Biochemist: Which surface of the target does this nanobody cover? The target is an antibiotic biosynthesis monooxygenase family protein from Pseudomonadota.

Its sequence is: MPVYVIASLIPKPEHAQTVETELRSLVAATRTEPGNLRYDLFRQADGSPGFDLFEVYEDAAALEAHRASPHYIAYRAKAGEWLAQPPVVKVLAALDAVQS

The starting nanobody is: DVQLVESGGGLVQAGGSLRLSCAASGFTLSSYYIYWGRQAPGKGREWVSDIEPINGWTYYASSVKGRFTISRDNAKNTLYLQMNNLKPEDTALYYCVKVTVIGPNGVSKVWGQGTQVTVSS

Predicted complex (target, then binder):
Amino acid sequence: MPVYVIASLIPKPEHAQTVETELRSLVAATRTEPGNLRYDLFRQADGSPGFDLFEVYEDAAALEAHRASPHYIAYRAKAGEWLAQPPVVKVLAALDAVQS
Amino acid sequence: DVQLVESGGGLVQAGGSLRLSCAASGFTLSSYYIYWGRQAPGKGREWVSDIEPINGWTYYASSVKGRFTISRDNAKNTLYLQMNNLKPEDTALYYCVKVTVIGPNGVSKVWGQGTQVTVSS
Repeated sequence: MPVYVIASLIPKPEHAQTVETELRSLVAATRTEPGNLRYDLFRQADGSPGFDLFEVYEDAAALEAHRASPHYIAYRAKAGEWLAQPPVVKVLAALDAVQS
Repeated sequence: DVQLVESGGGLVQAGGSLRLSCAASGFTLSSYYIYWGRQAPGKGREWVSDIEPINGWTYYASSVKGRFTISRDNAKNTLYLQMNNLKPEDTALYYCVKVTVIGPNGVSKVWGQGTQVTVSS
């Protein structure tokens, strides 16, 4: 069963550009994972610092593979100094999601 | 010399508690990304919990959230994993891993030898 993730990241204002640059690199690398089905990056529409990711993996093992990947771990080892607060991460199962 | 030494494992009945330690030497623990992993017999390695360098934010696998607590004692250069309400599926070799970033998408890891946790029904 597909696994869905919503992650919200609030950078320190002085690091917002750095976080965006790093997240764009993470997006590109994550999309090469065989079990990643979707990895979308968003910014706050009101212009405030903040990013959201919408992620879909083919199953729980695929999510575990993502979390063990070199690109994810490299990001995690650096990111804490750039964020204003802990990321909010929700791991979700679909009740009614568009499939196409 | 970079070294990680785990201890505190053992045999425990379901519902019991254990506290694991990971003593670090050759580097300052709080300056690196370090995590607890585990490997059950015949299974792959599973990330369990980590604590971020410097800021100390903690994260948990869904299977252990609410039951396990990671902590760090910087004065003792030691990482801890408090495990409560243990279940037979928690049976595994538990190890800690130091991560060093060596490129944009590259890491180098140093593992400890691990400490065995066995949860009987």

Structural biologist: Mainly a helical stretch from about P70 to E81, and the loop that follows it, L83 to P87. Every structure and binding outcome here is computed, and none is measured. Residues are numbered sequentially along each chain, with no antibody scheme. Each round makes a change to the parent, meaning the best design so far, and is judged against it.

Biochemist: The first round is E52D, in the binder's CDR2. E52 forms a salt bridge with the target's R76. What does a shorter acid do?

Structural biologist: Predicted affinity increases, and E52D is carried forward. D52 only grazes the target's R76 and G80, so the contacts don't explain the gain. Perhaps the shorter side chain fits more easily while keeping a negative charge near the arginine.

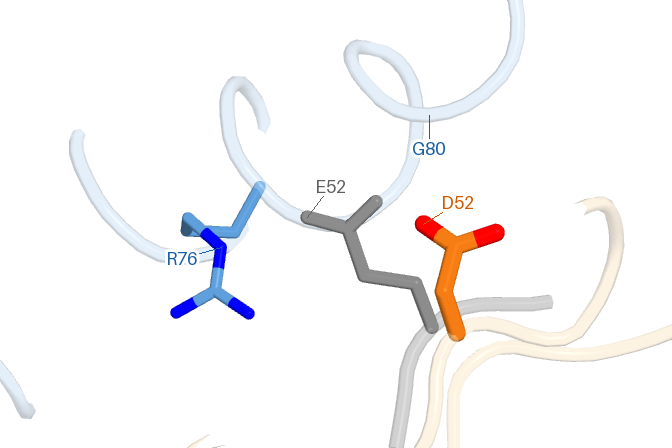
E52D beside the target's R76 and G80, with the old side chain in gray, the new one in orange and target residues in blue. The close-ups each come from a single predicted structure, whose polar contacts are dashed; a bond that most other predictions lack is treated as absent in the text.

Biochemist: In CDR3, V107 rests against the target's P70, I73 and A74. How does V107N fare?

Structural biologist: It is predicted to be very damaging, so the parent stays. The variant cannot be placed on the target with any confidence. That patch is nonpolar, and an amide there would probably give up its water without finding good hydrogen-bond partners.

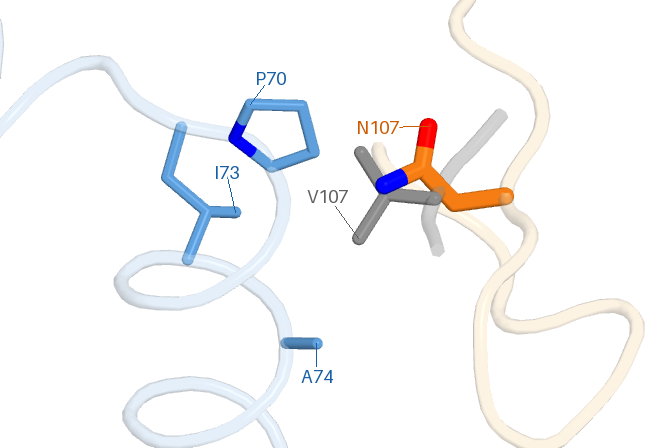
V107N laid onto the parent's pose, with the target's P70, I73 and A74.

Biochemist: What about I54K in CDR2, where the isoleucine lies against the target's E81?

Structural biologist: The modelled interaction gets stronger, and this becomes the parent. K54 makes a salt bridge with E81. A positive charge seems a better match for that acidic neighbour than a plain hydrocarbon.

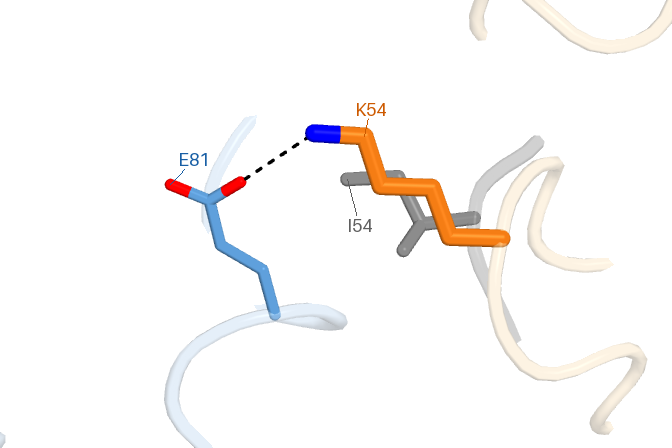
I54K with the target's E81.

Biochemist: V101, in CDR3, contacts the target's K78. What happens with V101L?

Structural biologist: Predicted affinity is about the same, and valine stays. L101 touches the target's A74 and A77 as well as K78. The wider contact may be offset by the cost of accommodating a longer, more flexible side chain.

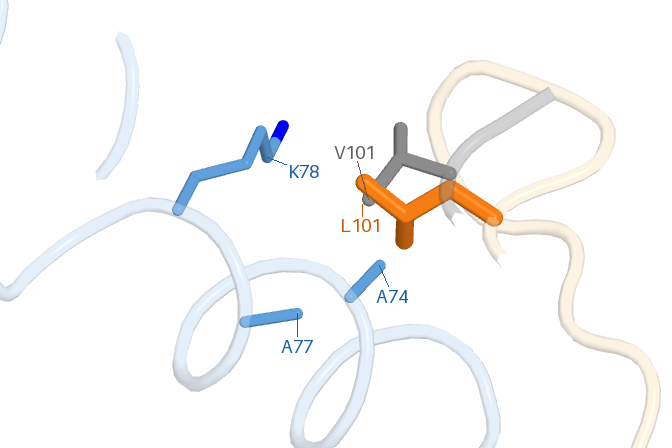
V101L among the target's A74, A77 and K78.

Biochemist: D50R reverses a charge in CDR2, where D50 has a salt bridge to the target's R76. What follows?

Structural biologist: The change is predicted to impair binding severely and is dropped. No reliable bound arrangement emerges. The likely cause is that it both removes an attraction and brings a bulky positive group up to R76.

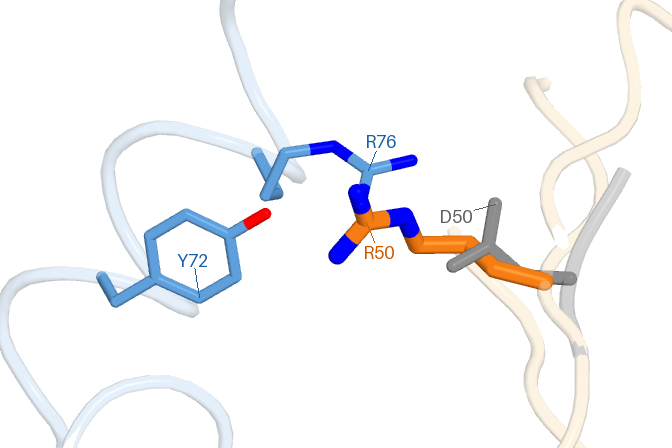
D50R laid onto the parent's pose, near the target's Y72 and R76.

Biochemist: Back to the binder's V101, next to the target's K78. What does V101F do?

Structural biologist: Predicted affinity decreases sharply, so V101 remains. The binder's placement is too uncertain to read contacts from. Since leucine is tolerated in the predictions, I infer that a rigid aromatic ring exceeds the room available beside the helix.

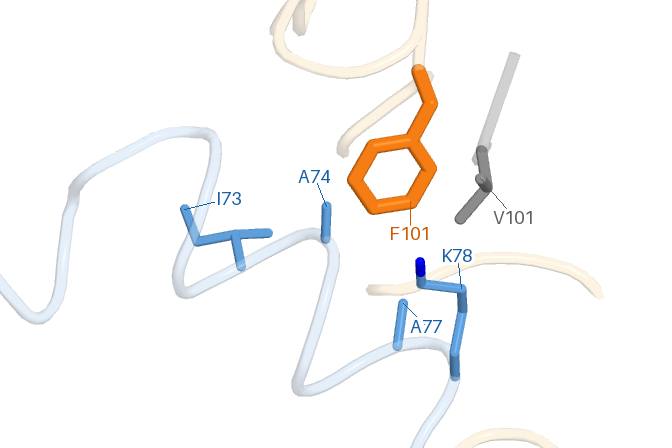
V101F with the target's I73, A74, A77 and K78.

Biochemist: In CDR1, Y33 lies across the target's I73, R76 and A77. How does Y33I compare?

Structural biologist: The modelled interaction gets much weaker, and the change is not kept. I33 touches the same residues, so the list of partners doesn't explain the loss. A branched side chain may be a poor substitute for the broad, flat face of a ring.

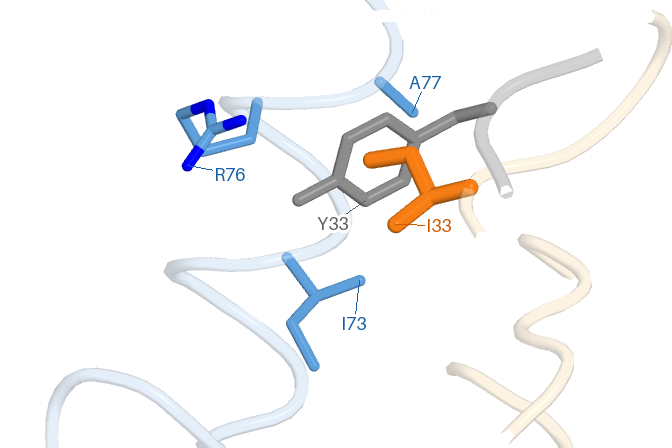
Y33I with the target's I73, R76 and A77.

Biochemist: And Y33F, starting from that same tyrosine against the target's I73, R76 and A77?

Structural biologist: That is predicted to improve binding, and F33 joins the parent. It keeps those partners. The only chemical difference is the missing hydroxyl, which suggests that the ring does the useful work and that the polar tip is a burden in this setting.

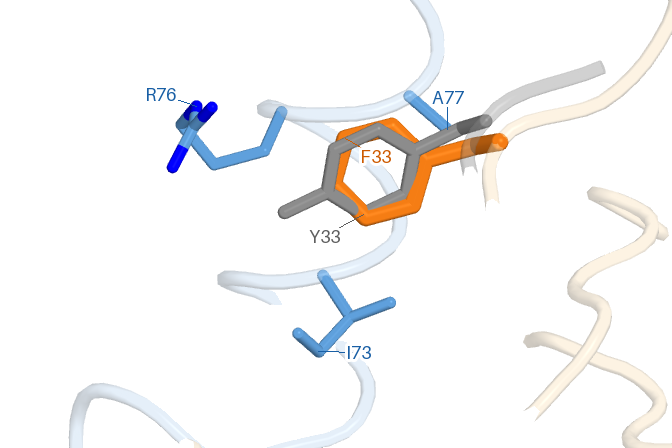
Y33F with the target's I73, R76 and A77.

Biochemist: G103 in CDR3 makes only glancing contact with the target's A74. What comes of G103S?

Structural biologist: It is predicted to be tolerated, with no real gain, so glycine stays. S103 is just as marginal a neighbour of A74. The position probably lies too far out for a small side chain to matter.

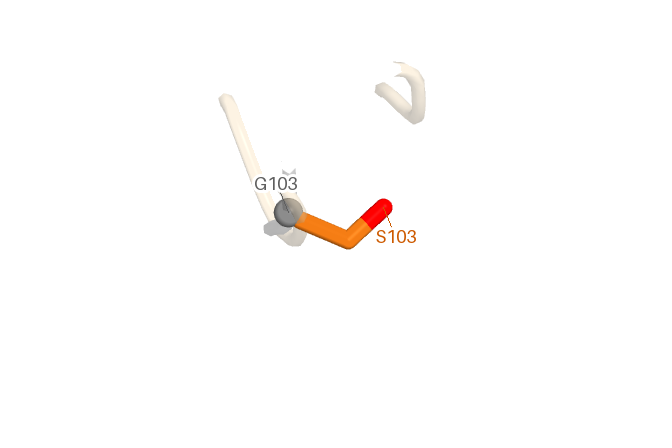
G103S, with no target residue close enough to be drawn.

Biochemist: N105, also in CDR3, hydrogen-bonds to the target's S25 and leans on its H71. What about N105Y?

Structural biologist: Predicted affinity decreases, and the parent keeps N105. The tyrosine lies against the target's S25, A29 and H71, without the hydrogen bond. Elsewhere, the binder's V101 loses the target's K78, and its V107 loses I73. The large ring may be nudging CDR3 out of position.

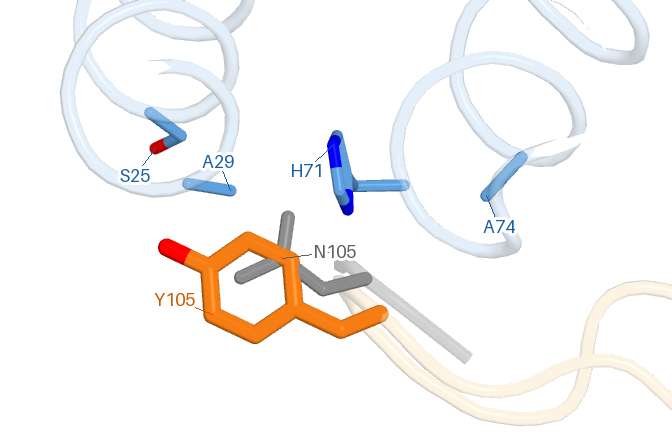
N105Y with the target's S25, A29, H71 and A74.

Biochemist: The next change is K54T. What is the binder's lysine touching in the current parent, and how does threonine do?

Structural biologist: In this model K54 only brushes the target's E81. Replacing it is predicted to impair binding, so it stays. T54 sits against the target's G80 and E81, but like the earlier isoleucine it is uncharged. Attraction to E81 may count for more here than close contact.

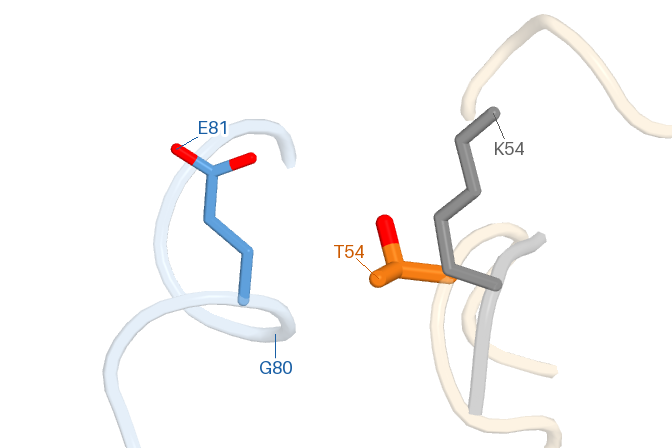
K54T beside the target's G80 and E81.

Biochemist: V107L lengthens the binder side chain that meets the target's P70, I73 and A74. What is the result?

Structural biologist: The modelled interaction gets weaker, and valine is retained. L107 meets the same residues, and the binder's S62 even gains a hydrogen bond to the target's R67. The contacts give no clear cause, though the extra length could disturb how the loop sits on the helix.

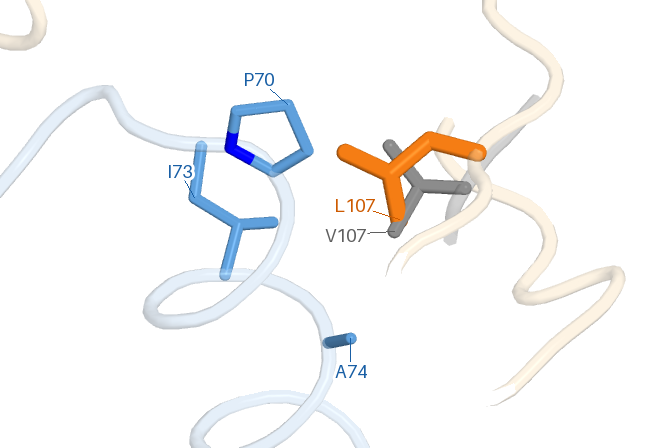
V107L with the target's P70, I73 and A74.

Biochemist: How about N105T, replacing the asparagine that bonds to the target's S25 and touches H71?

Structural biologist: Predicted binding is essentially unchanged, and so is the parent. T105 keeps the H71 contact without the bond to S25. That bond therefore looks dispensable, which supports bulk as the trouble with tyrosine.

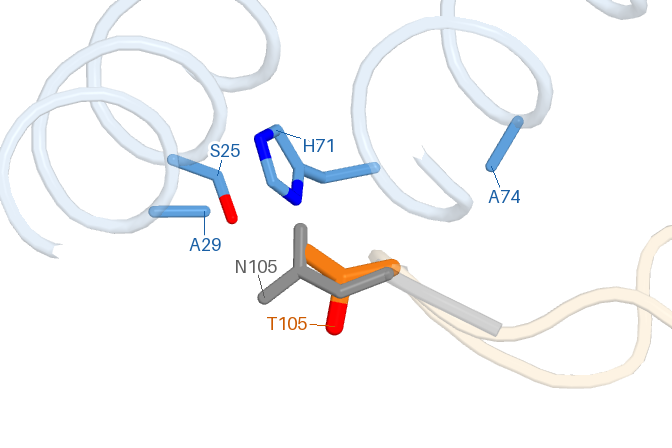
N105T with the target's S25, A29, H71 and A74.

Biochemist: W57 in CDR2 spreads along the target's loop from L83 through P87. What does W57F do?

Structural biologist: It is predicted to be damaging, so tryptophan stays. F57 reaches only Q85 and P86, and a new packing contact between the binder's N55 and the target's G80 does not compensate. The larger ring system is probably needed to span this loop.

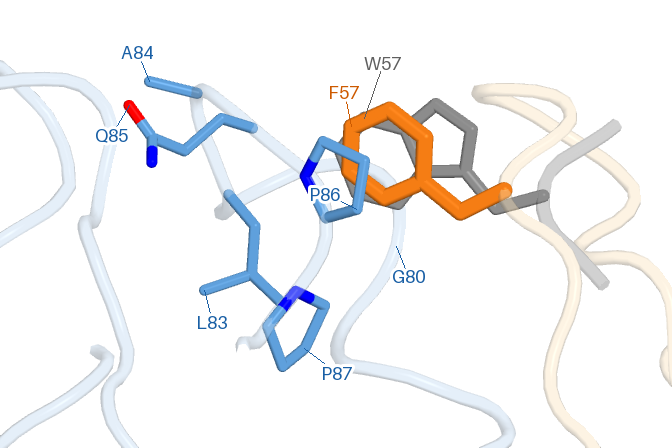
W57F with the target's G80 and the loop from L83 to P87.

Biochemist: V107M puts a flexible chain where valine touches the target's P70, I73 and A74. How does it fare?

Structural biologist: There is a large decrease in predicted affinity, and the change is discarded. M107 contacts P70 and I73 but not A74. Being nonpolar is apparently insufficient, and the compact shape of valine seems to matter too.

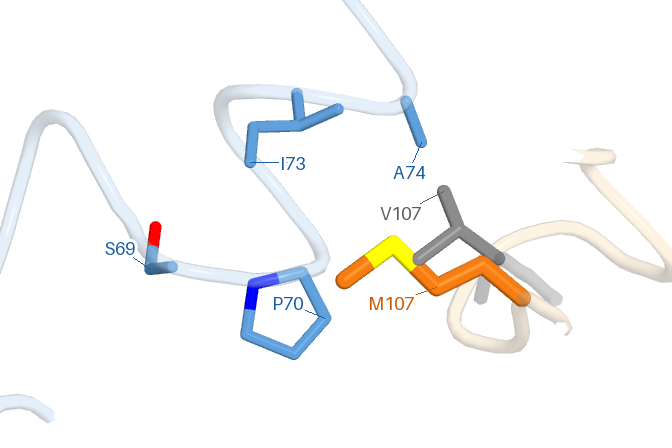
V107M with the target's S69, P70, I73 and A74.

Biochemist: What of F33P? The binder's ring is resting on the target's I73, R76 and A77.

Structural biologist: Proline is predicted to impair binding greatly, and F33 stays. P33 reaches only A77, while the binder's V101 loses contact with the target's K78. Proline lacks the reach of the aromatic ring and may also reshape the CDR1 backbone.

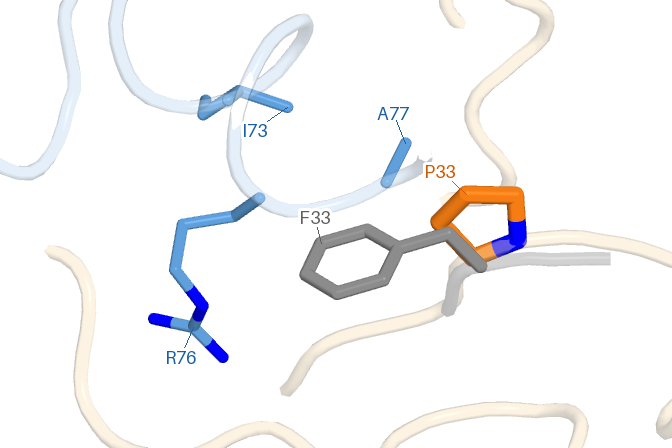
F33P with the target's I73, R76 and A77.

Biochemist: K109E reverses a charge in CDR3, at a lysine that just skims the target's A68. What happens?

Structural biologist: It is predicted to be advantageous, and E109 is carried forward. The glutamate has no consistent contact with the target, so direct interactions don't account for this. Longer-range electrostatics or an effect on the shape of CDR3 are possible, but both are guesses.

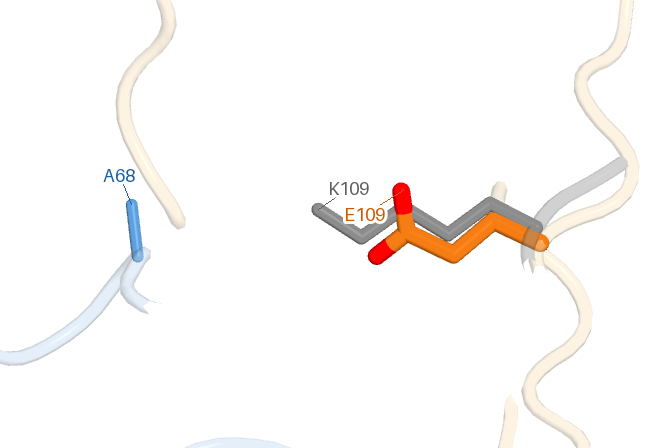
K109E with the target's A68.

Biochemist: And V107W, putting an aromatic side chain in place of the valine on the target's P70, I73 and A74?

Structural biologist: The modelled interaction gets far weaker, leaving the parent as it is. W107 retains only P70, and the binder's N105 loses its hold on the target's S25 and H71. The indole probably props CDR3 away from the surface, in keeping with the other larger replacements here.

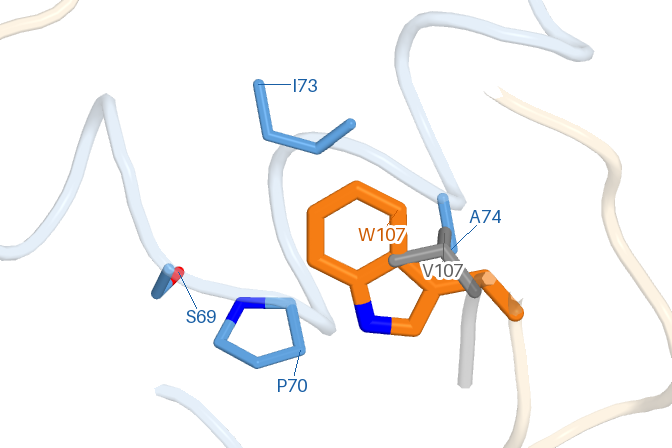
V107W with the target's S69, P70, I73 and A74.

Biochemist: In this parent, the binder's F33 contacts the target's R76 and A77. What does F33D give?

Structural biologist: Predicted affinity decreases steeply, and phenylalanine is kept. D33 touches only A77 and forms no salt bridge with R76. The binder's N105 gains a backbone-to-backbone hydrogen bond with the target's H71, but its V101 loses K78. As with isoleucine and proline, the missing aromatic face is the likely problem.

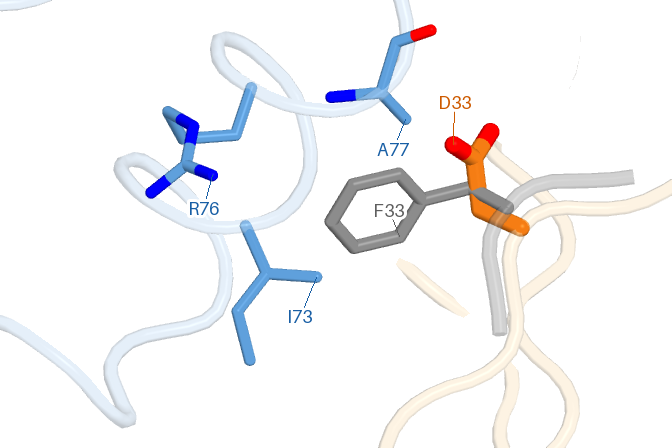
F33D with the target's I73, R76 and A77.

Biochemist: Which design comes out best overall?

Structural biologist: The one carrying Y33F, E52D, I54K and K109E. It is predicted to bind far better than the start, and its interface is modelled with confidence.

Its sequence is: DVQLVESGGGLVQAGGSLRLSCAASGFTLSSYFIYWGRQAPGKGREWVSDIDPKNGWTYYASSVKGRFTISRDNAKNTLYLQMNNLKPEDTALYYCVKVTVIGPNGVSEVWGQGTQVTVSS

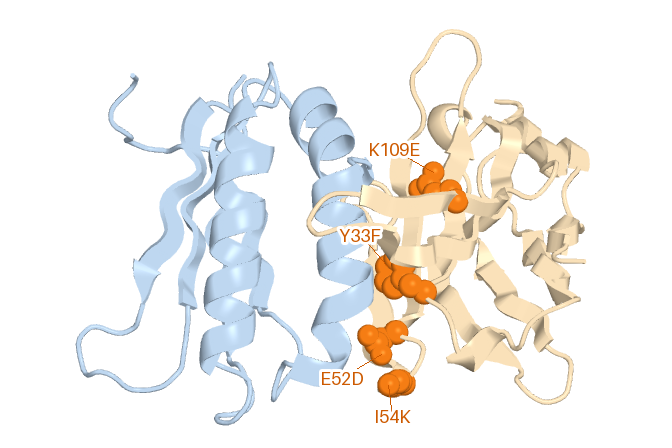
The whole final complex, with the target in pale blue, the binder in pale orange and the side chains that differ from the start as orange spheres.

Biochemist: So what does this target want from a binder?

Structural biologist: The predictions favor closely fitted nonpolar side chains along its helix. Binder position 33 prefers an aromatic ring over the target's R76 and A77, with phenylalanine ahead of tyrosine. Position 107 prefers valine against P70, I73 and A74, and position 101 accepts valine or leucine beside K78. On the target's following loop, tryptophan at binder position 57 does better than a smaller ring.

They also favor complementary charge: the binder's D50 paired with the target's R76, the shorter acid at 52 nearby, and lysine at 54 near the target's E81. Glutamate is preferred to lysine at binder position 109, for reasons the contacts leave open. There is some latitude in CDR3, where serine at 103 and threonine at 105 make little difference.

What the predictions disfavor in the binder is arginine at 50, loss of the aromatic ring at 33, a polar or larger residue at 107, and bulky rings at 101 or 105.